User: This starting design is an 85-residue minibinder: RRRRSSSSSSSSSESVIILLLFFFALFPGISEGAEEGREAKAAFDRILDDDDDDFDEDADQATARRILAILGLTEEELEALVRAQ

Its target is tRNA (guanine-N(7)-)-methyltransferase from Mycoplasmopsis agalactiae: MRLRYDKNAEGKLEMFNYLIKQGDSKILLDDKTVLEIGMGKGEMIVELAKAHPELNFIGLEKYPTVAAKCIKKANEYNLSNFKILIDDAFKVDEIFEGQCKVIWLTFSDPWPKARHEKRRLTHPLFLEKYRKILDKDGILKFKSDNDGLYEFSLSSLQNSNWRIIDHGIDLHNSKYNENNYQTGYERKWSARGKKINYIFAQKGE

Folding the sequences together gives this model.
């Protein structure tokens, strides 16, 4: 195999800057940090990072293939306030230290069978992990196209000492749509008439 | 993209796909030269072009290992090339 290092590729080496290198130290969160758990291709979070240079954004993604797409997108925008972590969402309270401003849950897997309930990112087990890393004035933000997950998530939050600030079944016709950055998945299904559910919540004491 | 096929397998092989992303960024001439390099890049591009609804992490990991074979690289050699910059 013939390898020729291209001097012009040095600009592309900036891709390494988006990945958080995992080590023994926990990753610090603060009240200017926005965390997206299950960031997907990063279509929403990269737009948020571009629009809010005063905030820091971390996307958590389990799958290397998806993370590769997100790194490529972040590099195209040349962001300085965005990091990607490849890890399992079950570890979120082991990975992070401190408390962030916002946790986003976007189009997470609904796991519709009852035996898979604990895999849902709004299950009480996950909600207690989020409580540890969300600021007392911070907001857990949820959006989904799945009505079953929406109903489960409302019940889970109510039964887990979370205060629901607002919720609804049609984000795109709500007052919240003005500041909503759509994912590709969101655009695809909303164009086909699918309504998008939303929940905004704060942790209880 | 559907995650139910791959939830248990990502930890052992997830670094190869990321390393390949950086590899093709660091060595862009590989995709413009020999047939093996073009074949490898095309296969990798198909991984990155997946629709969210059809995602299969296990299949993508298998494709990443096949890309290494086409390139004549072990995982250790790939990592060394990428990290040596």

How does the binder sit?

Expert: Its first helix lays Ile18, Leu21 and Phe22 against a hydrophobic patch formed by target Met15, Phe16, Leu19, Ala68, Ile71 and Ile86. An acidic binder loop meets target Lys41, Lys69 and Lys188, while binder Phe55 rests on target Tyr63, Thr65 and Val66. All structures and outcomes here come from computation, not from experiment.

User: The first candidate changes the binder by p.Glu14Leu, p.Phe22Leu and p.Glu36Ala. Phe22 touches target Met15, Phe16 and Leu19, and neither glutamate has a steady partner. Is it worse than the parent sequence?

Expert: No, it is predicted to be equivalent, and the parent sequence stays. The binder shifts, and its smaller Leu22 keeps only target Phe16. Gains and losses among the substitutions could be cancelling.

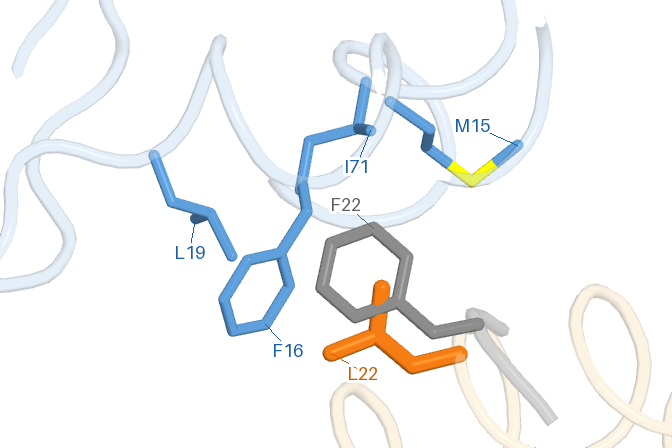
Binder p.Phe22Leu is shown with the old side chain gray, the new one orange, and target Met15, Phe16, Leu19 and Ile71 blue. In every panel, a dashed line is a polar contact in that particular model; the discussion ignores those that don't recur across predictions.

User: Choose a label for p.Gly29Trp with p.Leu48Tyr: beneficial, detrimental or neutral. Gly29 has no lasting contact, and Leu48 rests on target Ala68.

Expert: Detrimental, by prediction. No reliable bound arrangement emerges, so contacts cannot explain it, though the two added rings may be hard to accommodate.

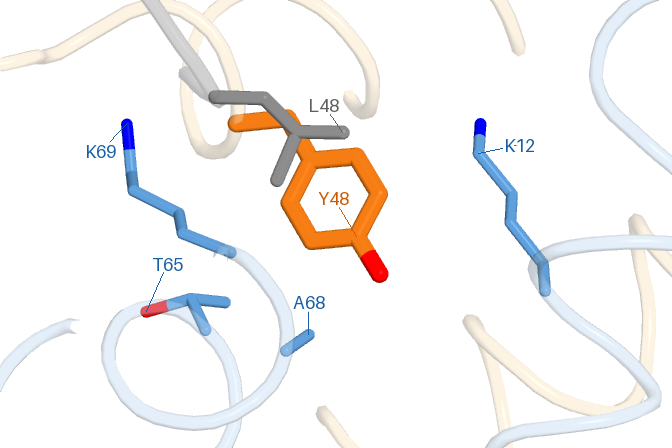
Binder p.Leu48Tyr appears with target Lys12, Thr65, Ala68 and Lys69.

User: Is p.Ile30Trp with p.Phe55Tyr and p.Leu71Phe worth pursuing? Ile30 touches target Met1 and Leu3, Phe55 covers the site around target Tyr63, and Leu71 meets target Met1.

Expert: No, it is predicted to bind worse, and its placement is uncertain. Each substitution enlarges a contacting side chain, so crowding is plausible.

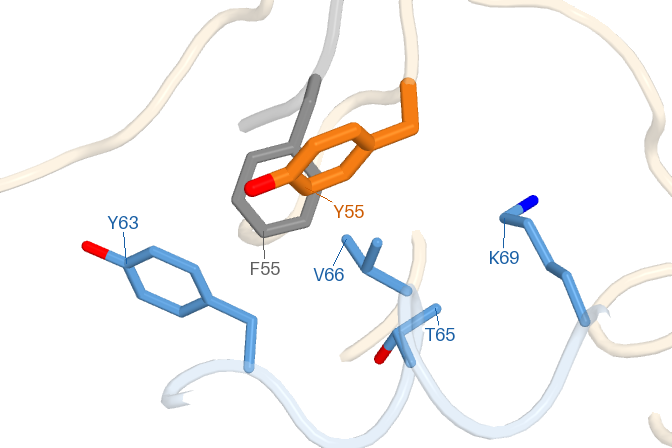
Binder p.Phe55Tyr appears with target Tyr63, Thr65, Val66 and Lys69.

User: Take p.Ser7Val, p.Leu21Tyr and p.Ile30Trp. Ser7 has no steady partner, Leu21 touches target Met15, Ala68 and Ile71, and Ile30 meets the target's N-terminus. Is this worse than the parent sequence?

Expert: Yes, it is modelled as worse, without a dependable fit. Tyrosine's ring and hydroxyl may suit that hydrophobic patch poorly, but Trp30, shared with the previous candidate, is also suspect.

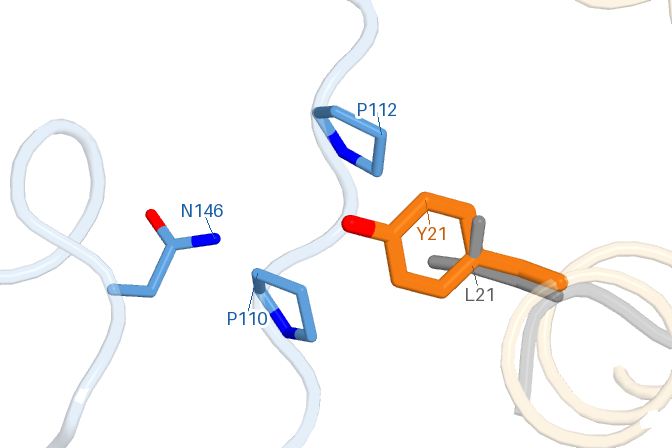
Binder p.Leu21Tyr appears with target Pro110, Pro112 and Asn146, the old binder overlaid on the new pose.

User: Which label fits p.Phe22Tyr, p.Asp52Tyr and p.Glu57His? Phe22 lies on the hydrophobic patch, Asp52 forms a salt bridge with target Lys41 near target Glu43, and Glu57 touches target Tyr63 and hydrogen-bonds to target Thr65.

Expert: Detrimental, in the prediction. The new contacts are unresolved. Losing the salt bridge, disturbing the hydrogen bond or burying a hydroxyl could each contribute.

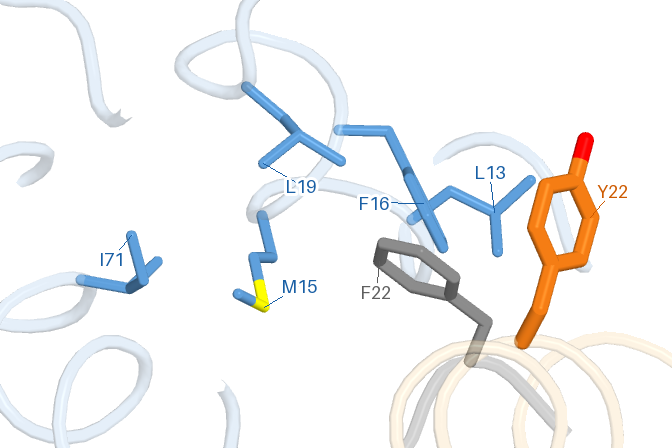
Binder p.Phe22Tyr appears with target Met15, Phe16 and Leu19.

User: Is p.Ala25Gln with p.Pro28Tyr worth pursuing? Ala25 touches target Met15, and Pro28 touches target Asp6.

Expert: No, weaker binding is expected, so the starting design remains the parent sequence. The candidate finds no convincing position. Proline's rigidity may help shape the start of the second helix, but neither substitution is tested alone.

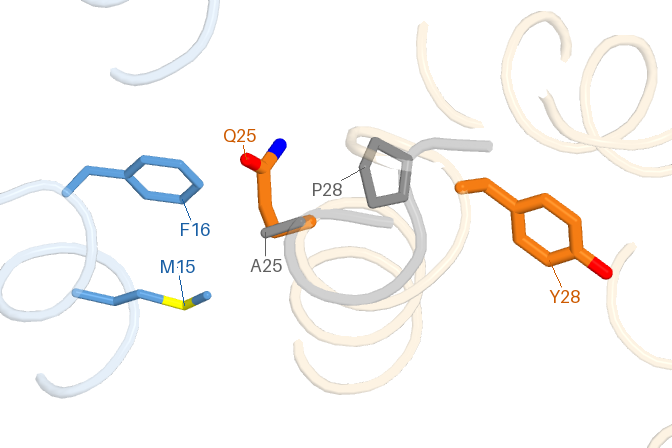
Binder p.Ala25Gln and p.Pro28Tyr appear in an overlay with target Met15 and Phe16.

User: In p.Ser9Leu with p.Glu14Leu, neither original residue has a steady target contact. Is this candidate worse than the parent sequence?

Expert: No, it is predicted to be far better, and it becomes the parent sequence. Leu14 reaches target Leu19, plausibly extending the hydrophobic interface, while Leu9 finds no partner. The first candidate also carries Leu14, without this contact or any gain, so its value may depend on keeping binder Phe22.

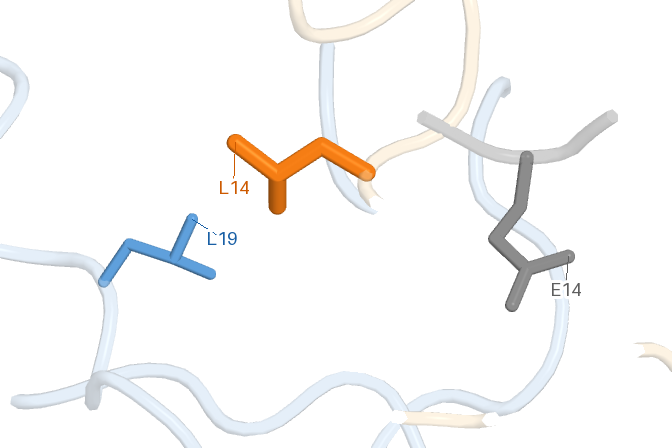
Binder p.Glu14Leu appears in an overlay with target Leu19.

User: Choose a label for p.Asp50Ala with p.Asp60Asn. Asp50 hydrogen-bonds through its backbone to target Lys69, and Asp60 touches target Thr65.

Expert: Neutral, as computed, so neither is kept. Ala50 retains the backbone bond, which needs no particular side chain. Asn60 hydrogen-bonds to target Thr65, but the binder shifts and trades other contacts, perhaps offsetting any benefit.

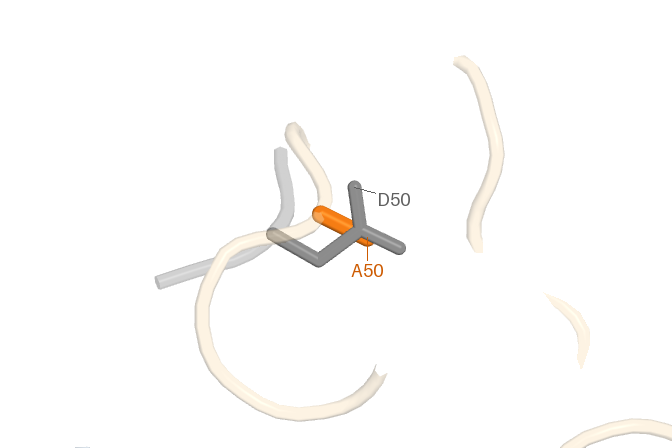
Binder p.Asp50Ala appears with no target residue close enough to draw.

User: Is p.Val16Pro with p.Ala25His and p.Asp50Ala worth pursuing? Val16 has no steady partner, Ala25 touches target Met15, and Asp50 makes that backbone bond.

Expert: Yes, it is predicted to bind better, and all three enter the parent sequence. His25 lies against target Met15, Ala50 keeps the bond, and binder Asp52 gains a salt bridge to target Lys69. Histidine may offer more packing surface, and Pro16, without a target contact, may favor the start of the helix. The credit cannot be divided.

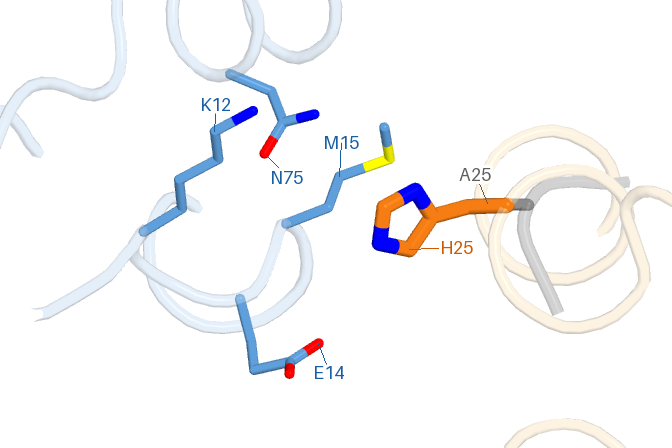
Binder p.Ala25His appears with target Lys12, Glu14, Met15 and Asn75.

User: Which label fits p.Ala50Glu, p.Asp52Gly and p.Phe55Lys? Ala50 bonds to target Lys69, Asp52 pairs with target Lys41 and Lys69, and Phe55 now touches target Tyr63 and Val66.

Expert: Detrimental, with a large predicted loss and no trustworthy placement. Glycine cannot keep the salt bridges, and lysine replaces an aromatic surface with positive charge near the target's lysines. Either could be costly.

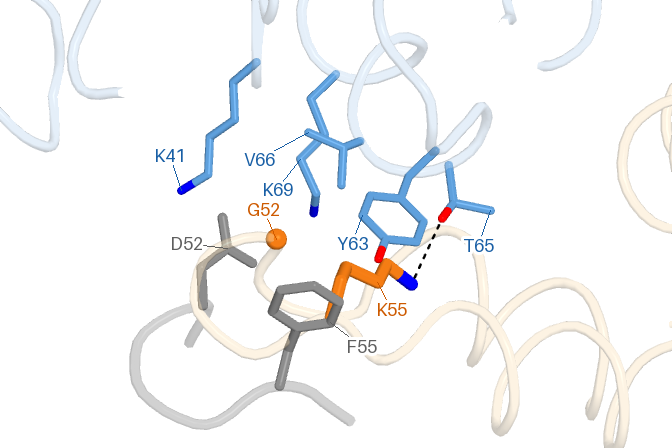
Binder p.Phe55Lys and p.Asp52Gly appear with target Lys41, Tyr63, Val66 and Lys69.

User: Consider p.Arg3Lys, p.His25Val and p.Leu48Trp. Arg3 grazes target Tyr63, His25 rests on target Met15, and Leu48 just brushes target Ala68, Lys69 and Lys72. Is it worse than the parent sequence?

Expert: Yes, it is predicted to be far worse, and its contacts cannot be assigned. Valine is a poor helix former, and tryptophan may be too large at binder position 48, as tyrosine may be.

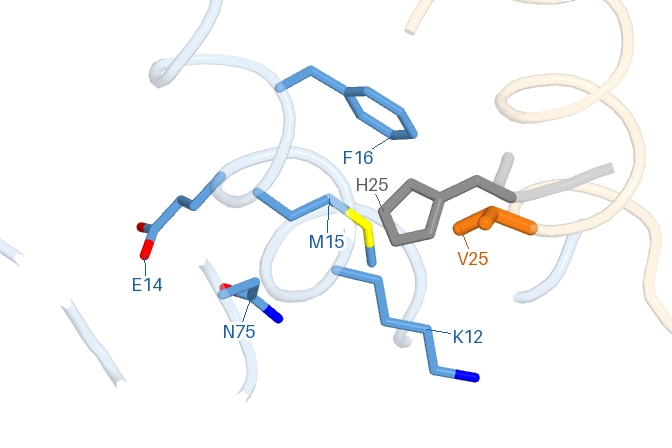
Binder p.His25Val appears with target Lys12, Met15, Phe16 and Asn75.

User: Is p.Asp60Asn with p.Glu79Asp worth pursuing? Asp60 touches target Thr65, and Glu79 has no regular partner.

Expert: Probably not, as the prediction leans toward weaker binding, and the parent sequence stays. Asn60 adds a hydrogen bond to target Thr65, and Asp79 remains unengaged. Binder Asp53 loses its salt bridge to target Lys188, which might outweigh the new bond.

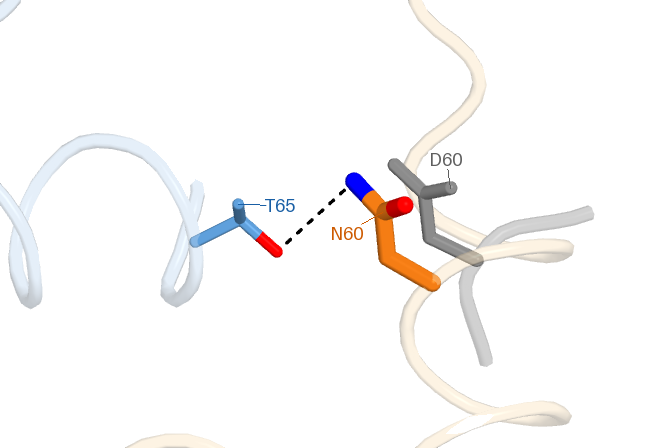
Binder p.Asp60Asn appears with target Thr65.

User: Choose a label for p.Ile17Ala, p.His25Trp and p.Leu48Asp. Ile17 touches target Thr65, His25 touches target Met15, and Leu48 skims the helix around target Ala68.

Expert: Detrimental, and strongly so in the model, with no credible bound position. Alanine removes packing surface, tryptophan may crowd its site, and aspartate may destabilize the binder's third helix.

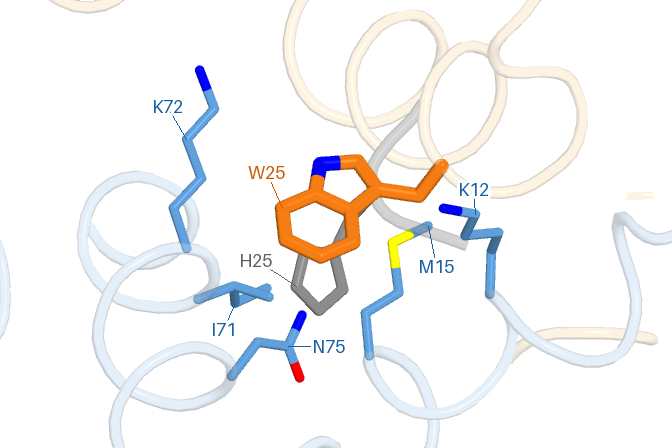
Binder p.His25Trp appears in an overlay with target Lys12, Met15, Ile71, Lys72 and Asn75.

User: Is p.Ile18Leu with p.Leu21Met worth pursuing? Ile18 sits against target Pro64, Ala68 and Ile86, and Leu21 against target Met15, Ala68 and Ile71.

Expert: No, it is expected to bind far worse, and it cannot be placed reliably. Both substitutions preserve hydrophobicity and approximate size, which suggests that exact shape matters at one or both positions.

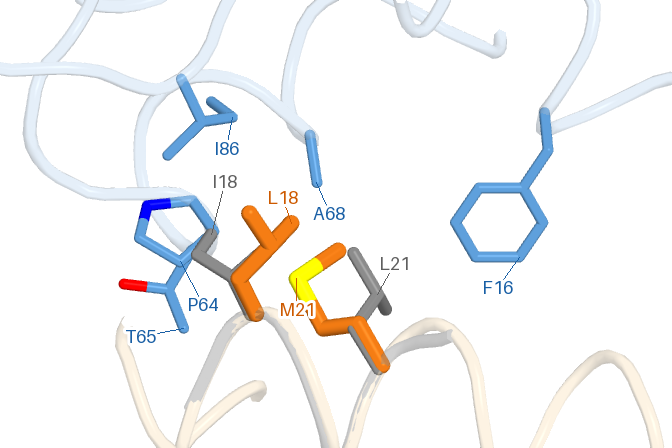
Binder p.Leu21Met and p.Ile18Leu appear in an overlay with target Phe16, Pro64, Ala68 and Ile86.

User: Take p.Leu9Ser, p.Gly29Glu and p.Ala50Asp. Of the old residues, only Ala50 has a steady contact, its backbone bond to target Lys69. Is this worse than the parent sequence?

Expert: No, it is computed to be equivalent and is not carried forward. Ser9 has no partner, Glu29 grazes target Arg4, and Asp50 keeps the bond, while the loop loses some salt bridges and gains another. Leu9 appears dispensable, which points toward Leu14 as the source of the earlier large gain.

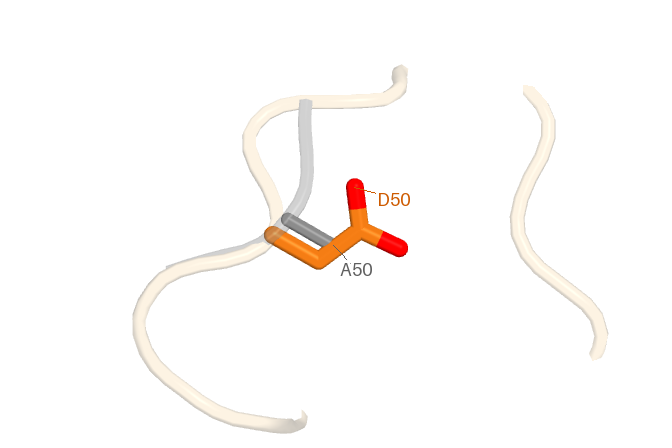
Binder p.Ala50Asp appears with no target residue close enough to draw.

User: Which label fits p.Glu35Pro, p.Arg46Ala and p.Asp60Asn? Glu35 and Arg46 lack steady contacts, and Asp60 touches target Thr65.

Expert: Beneficial, by a slight predicted margin, making this the parent sequence. Asn60 hydrogen-bonds to target Thr65, while Pro35 and Ala46 have no partners. The binder shifts, and its Leu26 gains backbone hydrogen bonds with target Glu10 and Gly11. That shift may explain the gain, since the other Asn60 candidates show no improvement.

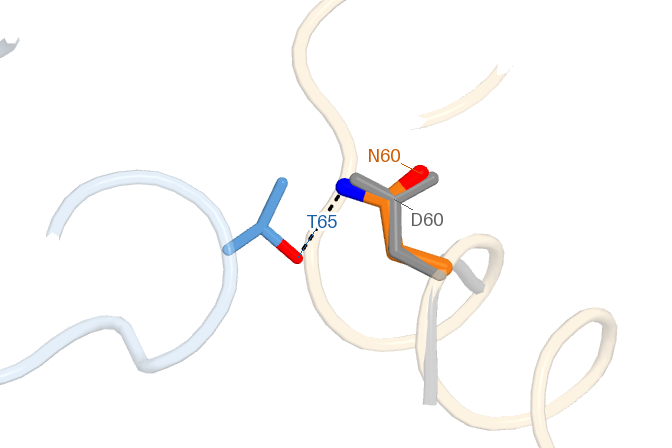
Binder p.Asp60Asn appears in an overlay with target Thr65.

User: Which design is best overall?

Expert: It is the candidate just described: RRRRSSSSLSSSSLSPIILLLFFFHLFPGISEGAPEGREAKAAFDAILDADDDDFDEDANQATARRILAILGLTEEELEALVRAQ

It carries p.Ser9Leu, p.Glu14Leu, p.Val16Pro, p.Ala25His, p.Glu35Pro, p.Arg46Ala, p.Asp50Ala and p.Asp60Asn. It is predicted to bind far better than the starting design, with moderate confidence in the modelled interface.

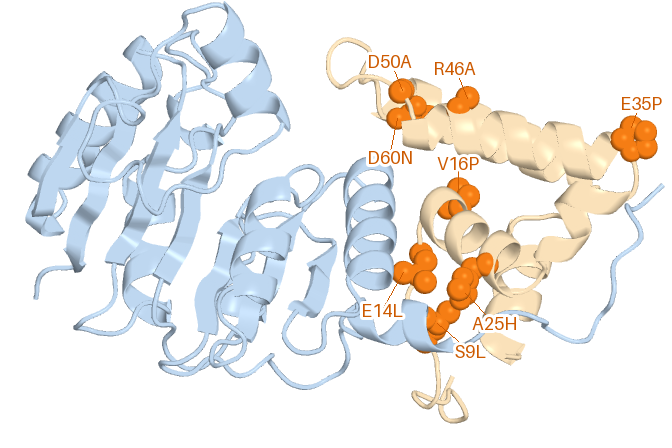
The whole final complex shows the target in pale blue, the binder in pale orange, and side chains that differ from the start as orange spheres.

User: What does this target want from a binder?

Expert: The predictions favor a closely fitted hydrophobic face, with binder Ile17, Ile18, Leu21 and Phe22 against target Met15, Phe16 and the helix from Pro64 to Ile71. Binder Leu14 extends that face to target Leu19. At its other end, binder His25 touches target Met15 and hydrogen-bonds to the backbone of target Lys12.

They also favor acidic loop residues facing target Lys41 and Lys188, binder Phe55 against target Tyr63 and Val66, and hydrogen-bonding side chains such as binder Glu57 beside target Thr65.

They disfavor candidates that reshape binder positions 18 and 21, put large aromatics at 30 or 48, or remove the acid at 52. Those substitutions all come in combinations, so each individual warning remains an inference.